Editing a nanobody against a DsrE family protein

The target is a DsrE family protein from Campylobacterota, possibly a single domain of it.

Target sequence: MILFIFNNQPYDGGDKTYNALRLAKSLHVKGEKVKIFLMSDAVDMAREATQKPDFYDYDLVAMLKELFMDGIALGVCGTCMTRCGIHKNQPYFDENIKGTMGMLTEWSIEAEKILTF

Starting nanobody: QVQLVESGGGLVQAGGSLRLSCAASGRTPYIFAMGWFRQAQGKEREFVATIRIFLGKTYYTNSVKGRFTISRDDATNTVYLQMNSLKPEDTAIYYCAARVVPTRYDDHNEELYNYWGQGTQVTVSS

Structure prediction before any mutation:
Amino acid sequence: MILFIFNNQPYDGGDKTYNALRLAKSLHVKGEKVKIFLMSDAVDMAREATQKPDFYDYDLVAMLKELFMDGIALGVCGTCMTRCGIHKNQPYFDENIKGTMGMLTEWSIEAEKILTF
Amino acid sequence: QVQLVESGGGLVQAGGSLRLSCAASGRTPYIFAMGWFRQAQGKEREFVATIRIFLGKTYYTNSVKGRFTISRDDATNTVYLQMNSLKPEDTAIYYCAARVVPTRYDDHNEELYNYWGQGTQVTVSS
């Protein structure tokens, strides 16, 4: 299993999140077991209200949703959302993606490779 | 708004080939999948093929598997349907369609497709 840990703000003007999603897709399509955990500022990518800004070419949230809908396990750090000053009742785009440190610990032990972005 | 323009239809003899094109224009909403449906005279519109845009996964109705190939050109935002070994039963109006909602399993369900082209006629003579 390959674990992706995302830390960077989506739509920060760079391509780190975009390239991470492309690699995760490429591995998944080739039959590798991939799991994605969003931490720190990256938790913003899981929010229902997050929209692609006009200046950015790629809908990163849509890309993440498509991977999730295709069976990639996705966890989102709830504590990280609180620390970033995000409203504590703001919904994720799916109720079943809430992640815990216990989940991240188990996935880190299971992973053969851990990639951070 | 998404706009879809089909091209490449026409008349061909049985056993022949045609390549349909569908160009998508418009910046929003995000397109999750593009595909082809067809409607023969006097029949309900039926699913032919679809491709998921980001994942690249393809889905076909059973009657066209091995004969039709759906593909996409990322640079031009164009989807193609290569139709080989055409049969008179393939005669129909072929509609390009785009899905702008995510789904887990229901790629063949036309109700999930939000935008439609005007259609292109494919006629296969015996």

The site is mostly helical, with hydrophobic Met63, Leu67 and Met69 among charged Lys25, Glu66 and Asp70. At the start, the nanobody meets it with Tyr30 and Phe32 in CDR1, Arg52, Phe54, Leu55 and Lys57 in CDR2, and Pro102 and Arg104 in CDR3. Numbering is sequential along each chain, and all edits are to the binder. Every structure and outcome here is computed, and none comes from an assay.

1. With phenylalanine 32 to methionine and valine 101 to isoleucine, the candidate behaves in the model as an improved binder. Met32 keeps the ring's contacts with target Ala62 and Glu66, while position 101 in CDR3 makes no lasting contact either way. Binder Arg52 moves its salt bridge from target Asp70 to Glu66, and binder Tyr30 shifts from target Ala62 to Tyr58. The loops may be settling differently, though neither edit can take sole credit. This becomes the current lead.

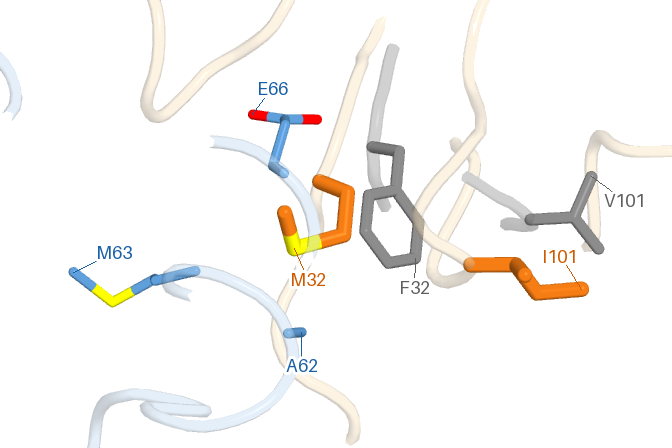
Phenylalanine 32 to methionine and valine 101 to isoleucine by target Ala62, Met63 and Glu66, with old side chains gray, new ones orange and target residues blue. The close-ups each come from a single predicted structure, whose polar contacts are dashed; only those that persist from model to model count as bonds in the text.

2. Glycine 56 to glutamate is predicted to make the binder more potent than the current lead. Glycine has no stable partner, whereas Glu56 reaches from CDR2 to form a salt bridge with target Lys25. That charge pair probably explains the gain, and the edit is carried forward.

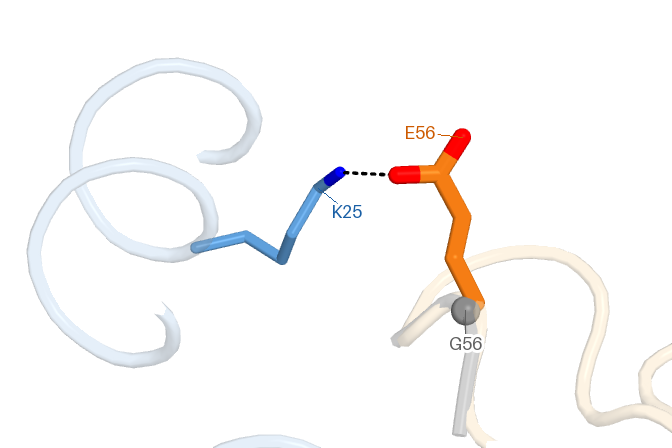
Glycine 56 to glutamate by target Lys25.

3. The modelled complex suggests that tyrosine 30 to histidine with phenylalanine 54 to tryptophan loosens binding. Trp54 keeps the phenyl ring's contacts with target Leu21, Lys25, Met63 and Leu67 and adds Arg22, while His30 trades target Lys52 for Met63. Both gain hydrogen bonds to the target backbone, but binder Arg52 loses its bridge to target Glu66, which may outweigh those additions.

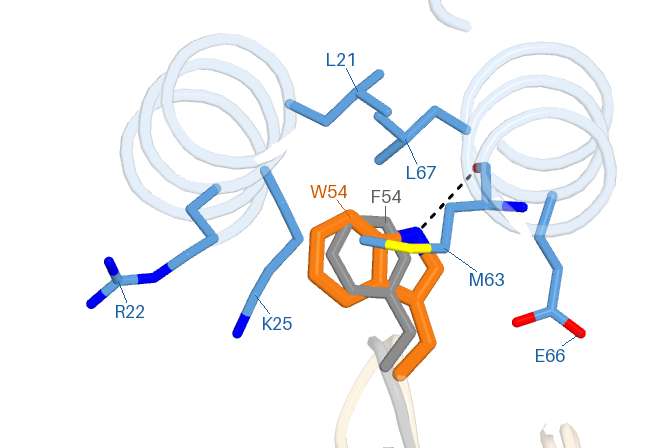
Phenylalanine 54 to tryptophan by target Leu21, Arg22, Met63 and Leu67.

4. For threonine 28 to tryptophan, arginine 52 to methionine and phenylalanine 54 to isoleucine, predicted binding deteriorates sharply. The candidate cannot be placed reliably, so its contacts are unknown. Removing both the charge that pairs with target Glu66 and the ring against the helices is a plausible cause.

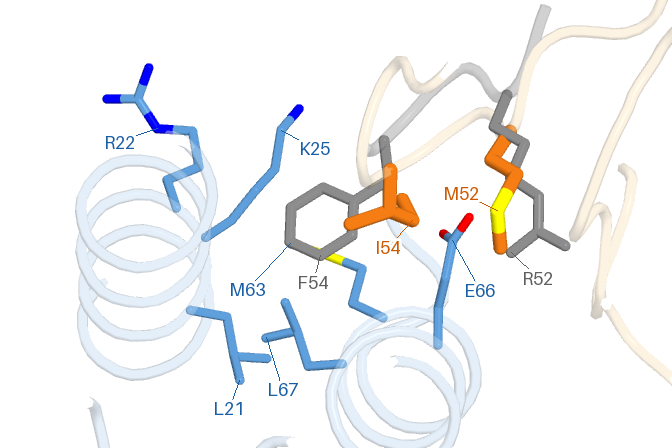
Phenylalanine 54 to isoleucine and arginine 52 to methionine by target Met63, Glu66 and Leu67.

5. The arginine 104 to lysine candidate, modelled on the target, seems little different from the current lead. Lysine still lies against target Met69 but lacks arginine's hydrogen bond to that residue's backbone, so the bond appears to matter little. The edit is not kept.

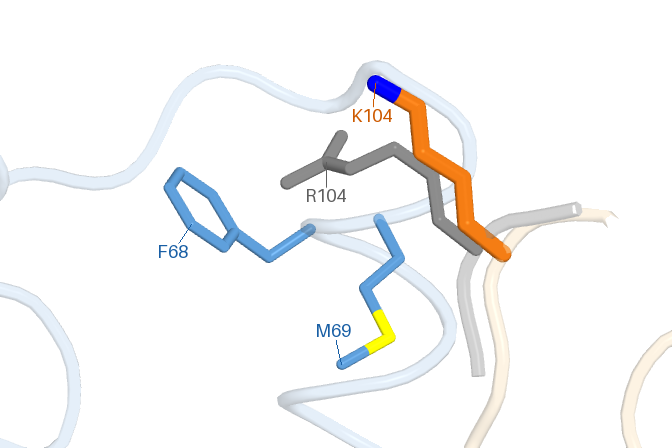
Arginine 104 to lysine by target Phe68 and Met69.

6. Were the binder to take on tyrosine 30 to arginine and leucine 55 to tyrosine, the expected result would be a large loss of binding. No dependable complex emerges. In the current lead, Tyr30 rests on target Lys52, Tyr58 and Asp59, and Leu55 on target Glu66 and Asp70. Either fit could be disrupted.

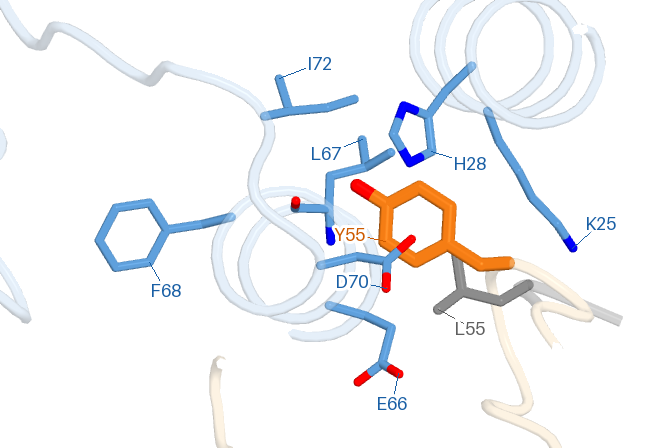
Leucine 55 to tyrosine by target Lys25, Glu66 and Asp70.

7. With threonine 103 to valine, arginine 104 to lysine and tyrosine 105 to aspartate, the candidate is computed to be a better binder. Position 103 still just grazes target Met69, Lys104 rests on it, and position 105 has no settled contact. Binder Pro102 gains packing on target Glu66. Since Lys104 alone is neutral, its CDR3 neighbours may help by adjusting the loop. All three edits enter the current lead.

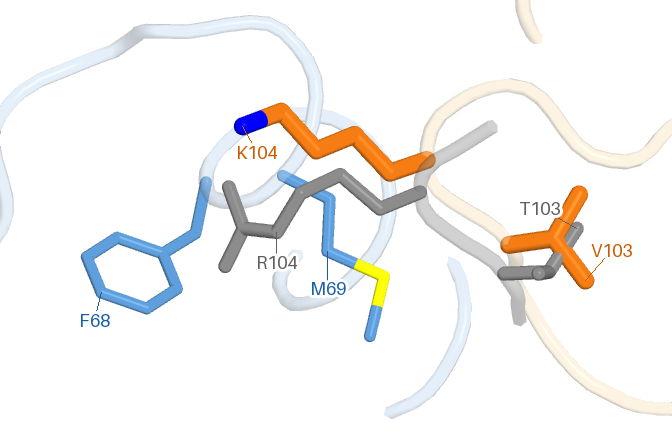
Arginine 104 to lysine and threonine 103 to valine by target Phe68 and Met69.

8. Tyrosine 30 to arginine, leucine 55 to glutamine and glutamate 56 to aspartate are predicted to leave the binder far less potent. Its placement is uncertain. Two packing side chains become more polar, and the shorter aspartate may struggle to reach target Lys25.

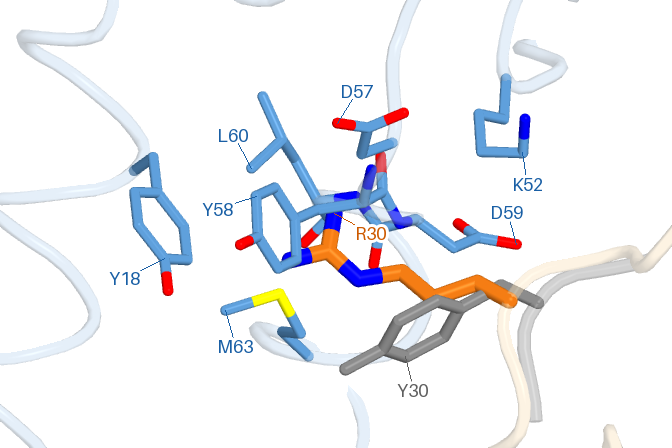
Tyrosine 30 to arginine, laid onto the earlier design's pose, by target Lys52, Tyr58 and Asp59.

9. Modelling suggests that tyrosine 30 to arginine with leucine 55 to valine greatly loosens binding. There is no trustworthy pose to inspect. Arg30 recurs in three large losses, perhaps because its charge sits poorly near target Lys52, but binder Leu55 also changes each time.

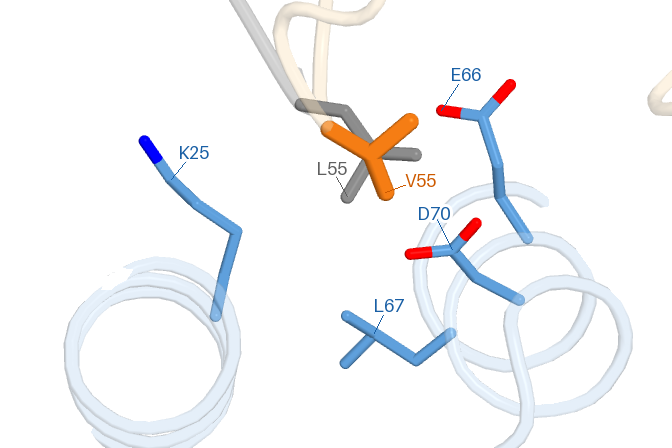
Leucine 55 to valine by target Glu66, Leu67 and Asp70.

10. For threonine 28 to isoleucine, glutamate 56 to leucine and arginine 99 to glycine, computed binding falls steeply. The model finds no convincing arrangement. Binder Thr28 and Arg99 only brush the target in the current lead, which points to the lost bridge to target Lys25, although glycine could also slacken CDR3.

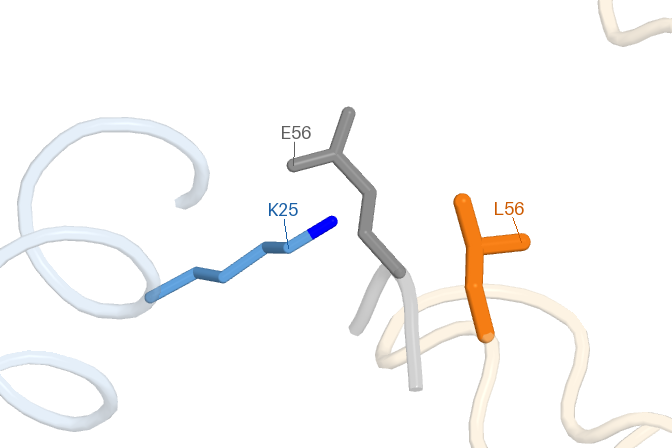
Glutamate 56 to leucine by target Lys25.

11. The candidate with tyrosine 30 to phenylalanine and leucine 55 to phenylalanine appears, as modelled, a much weaker binder. Its position on the target is unresolved. The missing hydroxyl may matter, or a ring may be too bulky where leucine meets target Glu66 and Asp70.

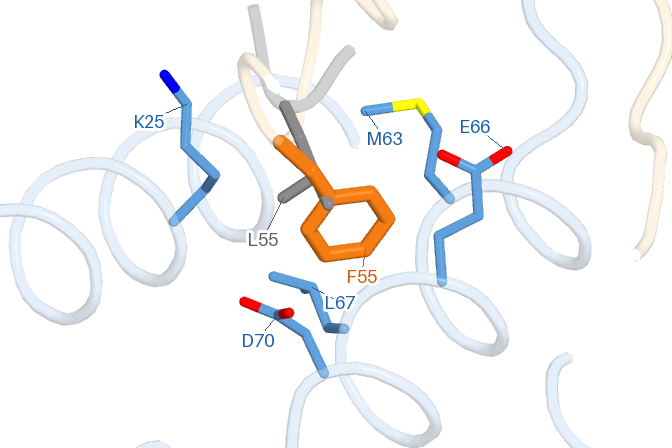
Leucine 55 to phenylalanine by target Glu66, Leu67 and Asp70.

12. Adopting arginine 52 to asparagine and proline 102 to leucine would bring a large predicted loss of binding. New contacts cannot be read with confidence. Asparagine cannot form a salt bridge with target Glu66, and leucine replaces a rigid ring nestled against target Ala62, Lys65, Glu66 and Met69. Either could be responsible.

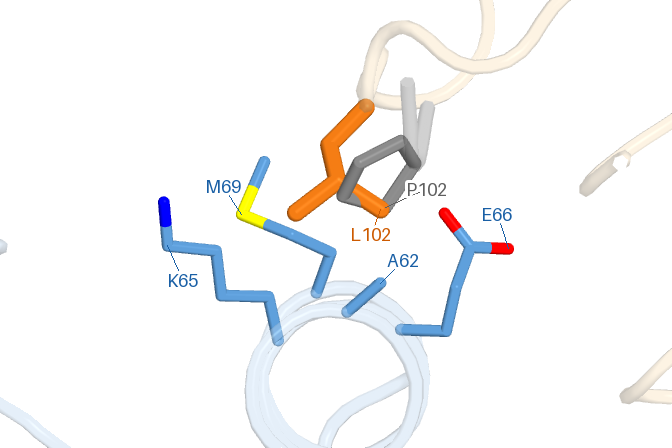
Proline 102 to leucine by target Ala62, Lys65, Glu66 and Met69.

13. With phenylalanine 54 to leucine, the candidate behaves in the model as a severely compromised binder. Leu54 keeps target Lys25, Met63 and Leu67 and adds a backbone hydrogen bond to Lys25, but no longer reaches Leu21. Binder Arg52, Pro102 and Lys104 also lose contacts, suggesting that the ring seats the wider interface.

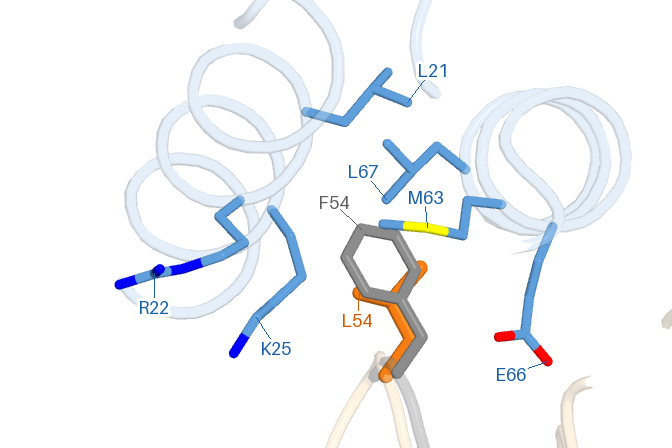
Phenylalanine 54 to leucine by target Leu21, Lys25, Met63 and Leu67.

14. Threonine 28 to histidine, phenylalanine 54 to threonine and valine 103 to serine are expected to render the binder much less potent. No reliable geometry results. Small, polar Thr54 probably cannot cover the target's hydrophobic patch, though the other edits may contribute.

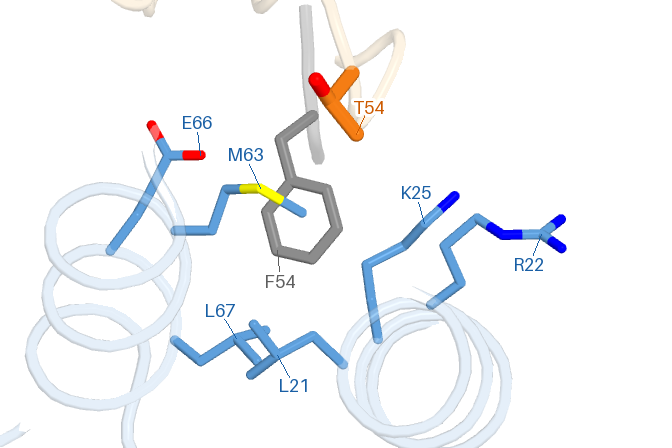
Phenylalanine 54 to threonine, laid onto the earlier design's pose, by target Leu21, Met63 and Leu67.

15. The model indicates that phenylalanine 54 to valine loosens binding drastically. This edit alone leaves the nanobody without a well-defined placement. Valine is shorter still than leucine, so hydrophobicity without the ring's reach and shape seems insufficient.

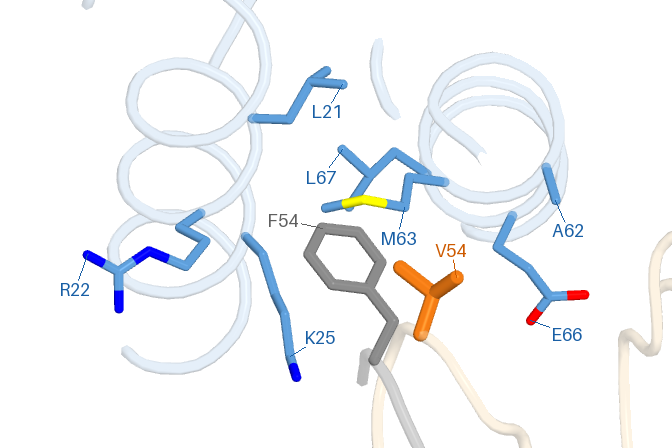
Phenylalanine 54 to valine by target Leu21, Lys25, Met63 and Leu67.

16. For tyrosine 30 to serine and valine 103 to leucine, predicted binding worsens greatly. Ser30 keeps target Tyr58 and Asp59, hydrogen bonding to the latter's backbone, but loses target Lys52. Leu103 only skims the surface. Salt bridges from binder Arg27 to target Asp57 and from binder Arg52 to target Glu66 disappear, perhaps because the tyrosine helps position the loops.

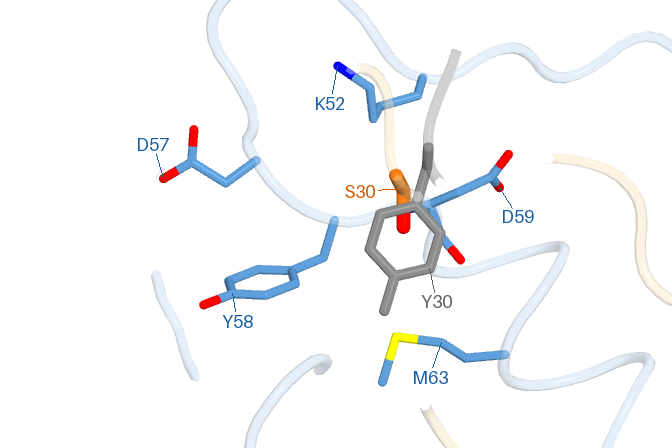
Tyrosine 30 to serine by target Lys52, Asp57, Tyr58 and Asp59.

17. The arginine 27 to lysine candidate, modelled in complex, seems about equal to the current lead. Either side chain bridges from CDR1 to target Asp57, so a positive charge appears sufficient. Arg27 stays.

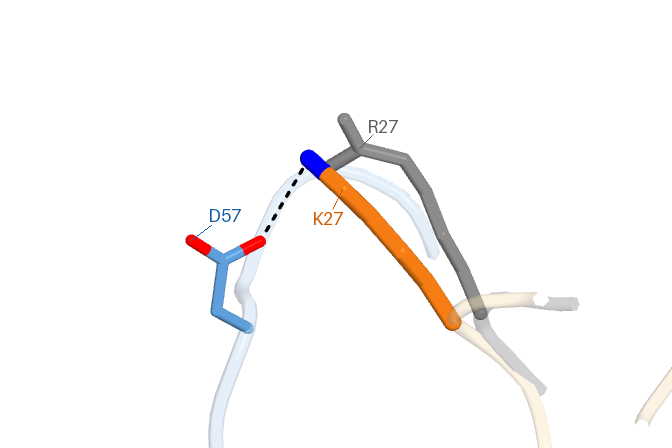
Arginine 27 to lysine by target Asp57.

The best design is candidate 7, carrying Met32, Glu56, Ile101, Val103, Lys104 and Asp105. It is predicted to bind far better than the start, and its interface is modelled with confidence.

Final sequence: QVQLVESGGGLVQAGGSLRLSCAASGRTPYIMAMGWFRQAQGKEREFVATIRIFLEKTYYTNSVKGRFTISRDDATNTVYLQMNSLKPEDTAIYYCAARVIPVKDDDHNEELYNYWGQGTQVTVSS

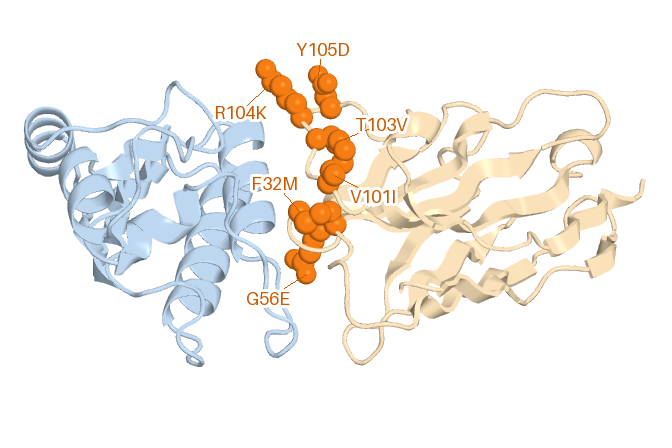
The final complex, target pale blue and binder pale orange, with side chains that differ from the start as orange spheres.

The predictions favor a phenylalanine at binder position 54, set against target Leu21, Lys25, Met63 and Leu67. Around it they favor complementary charges: binder Glu56 for target Lys25, Arg52 for target Glu66, Lys57 for target Asp70, and arginine or lysine at 27 for target Asp57. Binder Tyr30, Met32, Leu55 and Pro102 supply further packing, although none is tested alone, and either arginine or lysine at 104 can cover target Met69.

They disfavor smaller aliphatic side chains at binder position 54, and combinations that replace Tyr30, Arg52, Leu55, Glu56 or Pro102. Extra hydrogen bonds do not appear to compensate when the established packing and salt bridges are disturbed.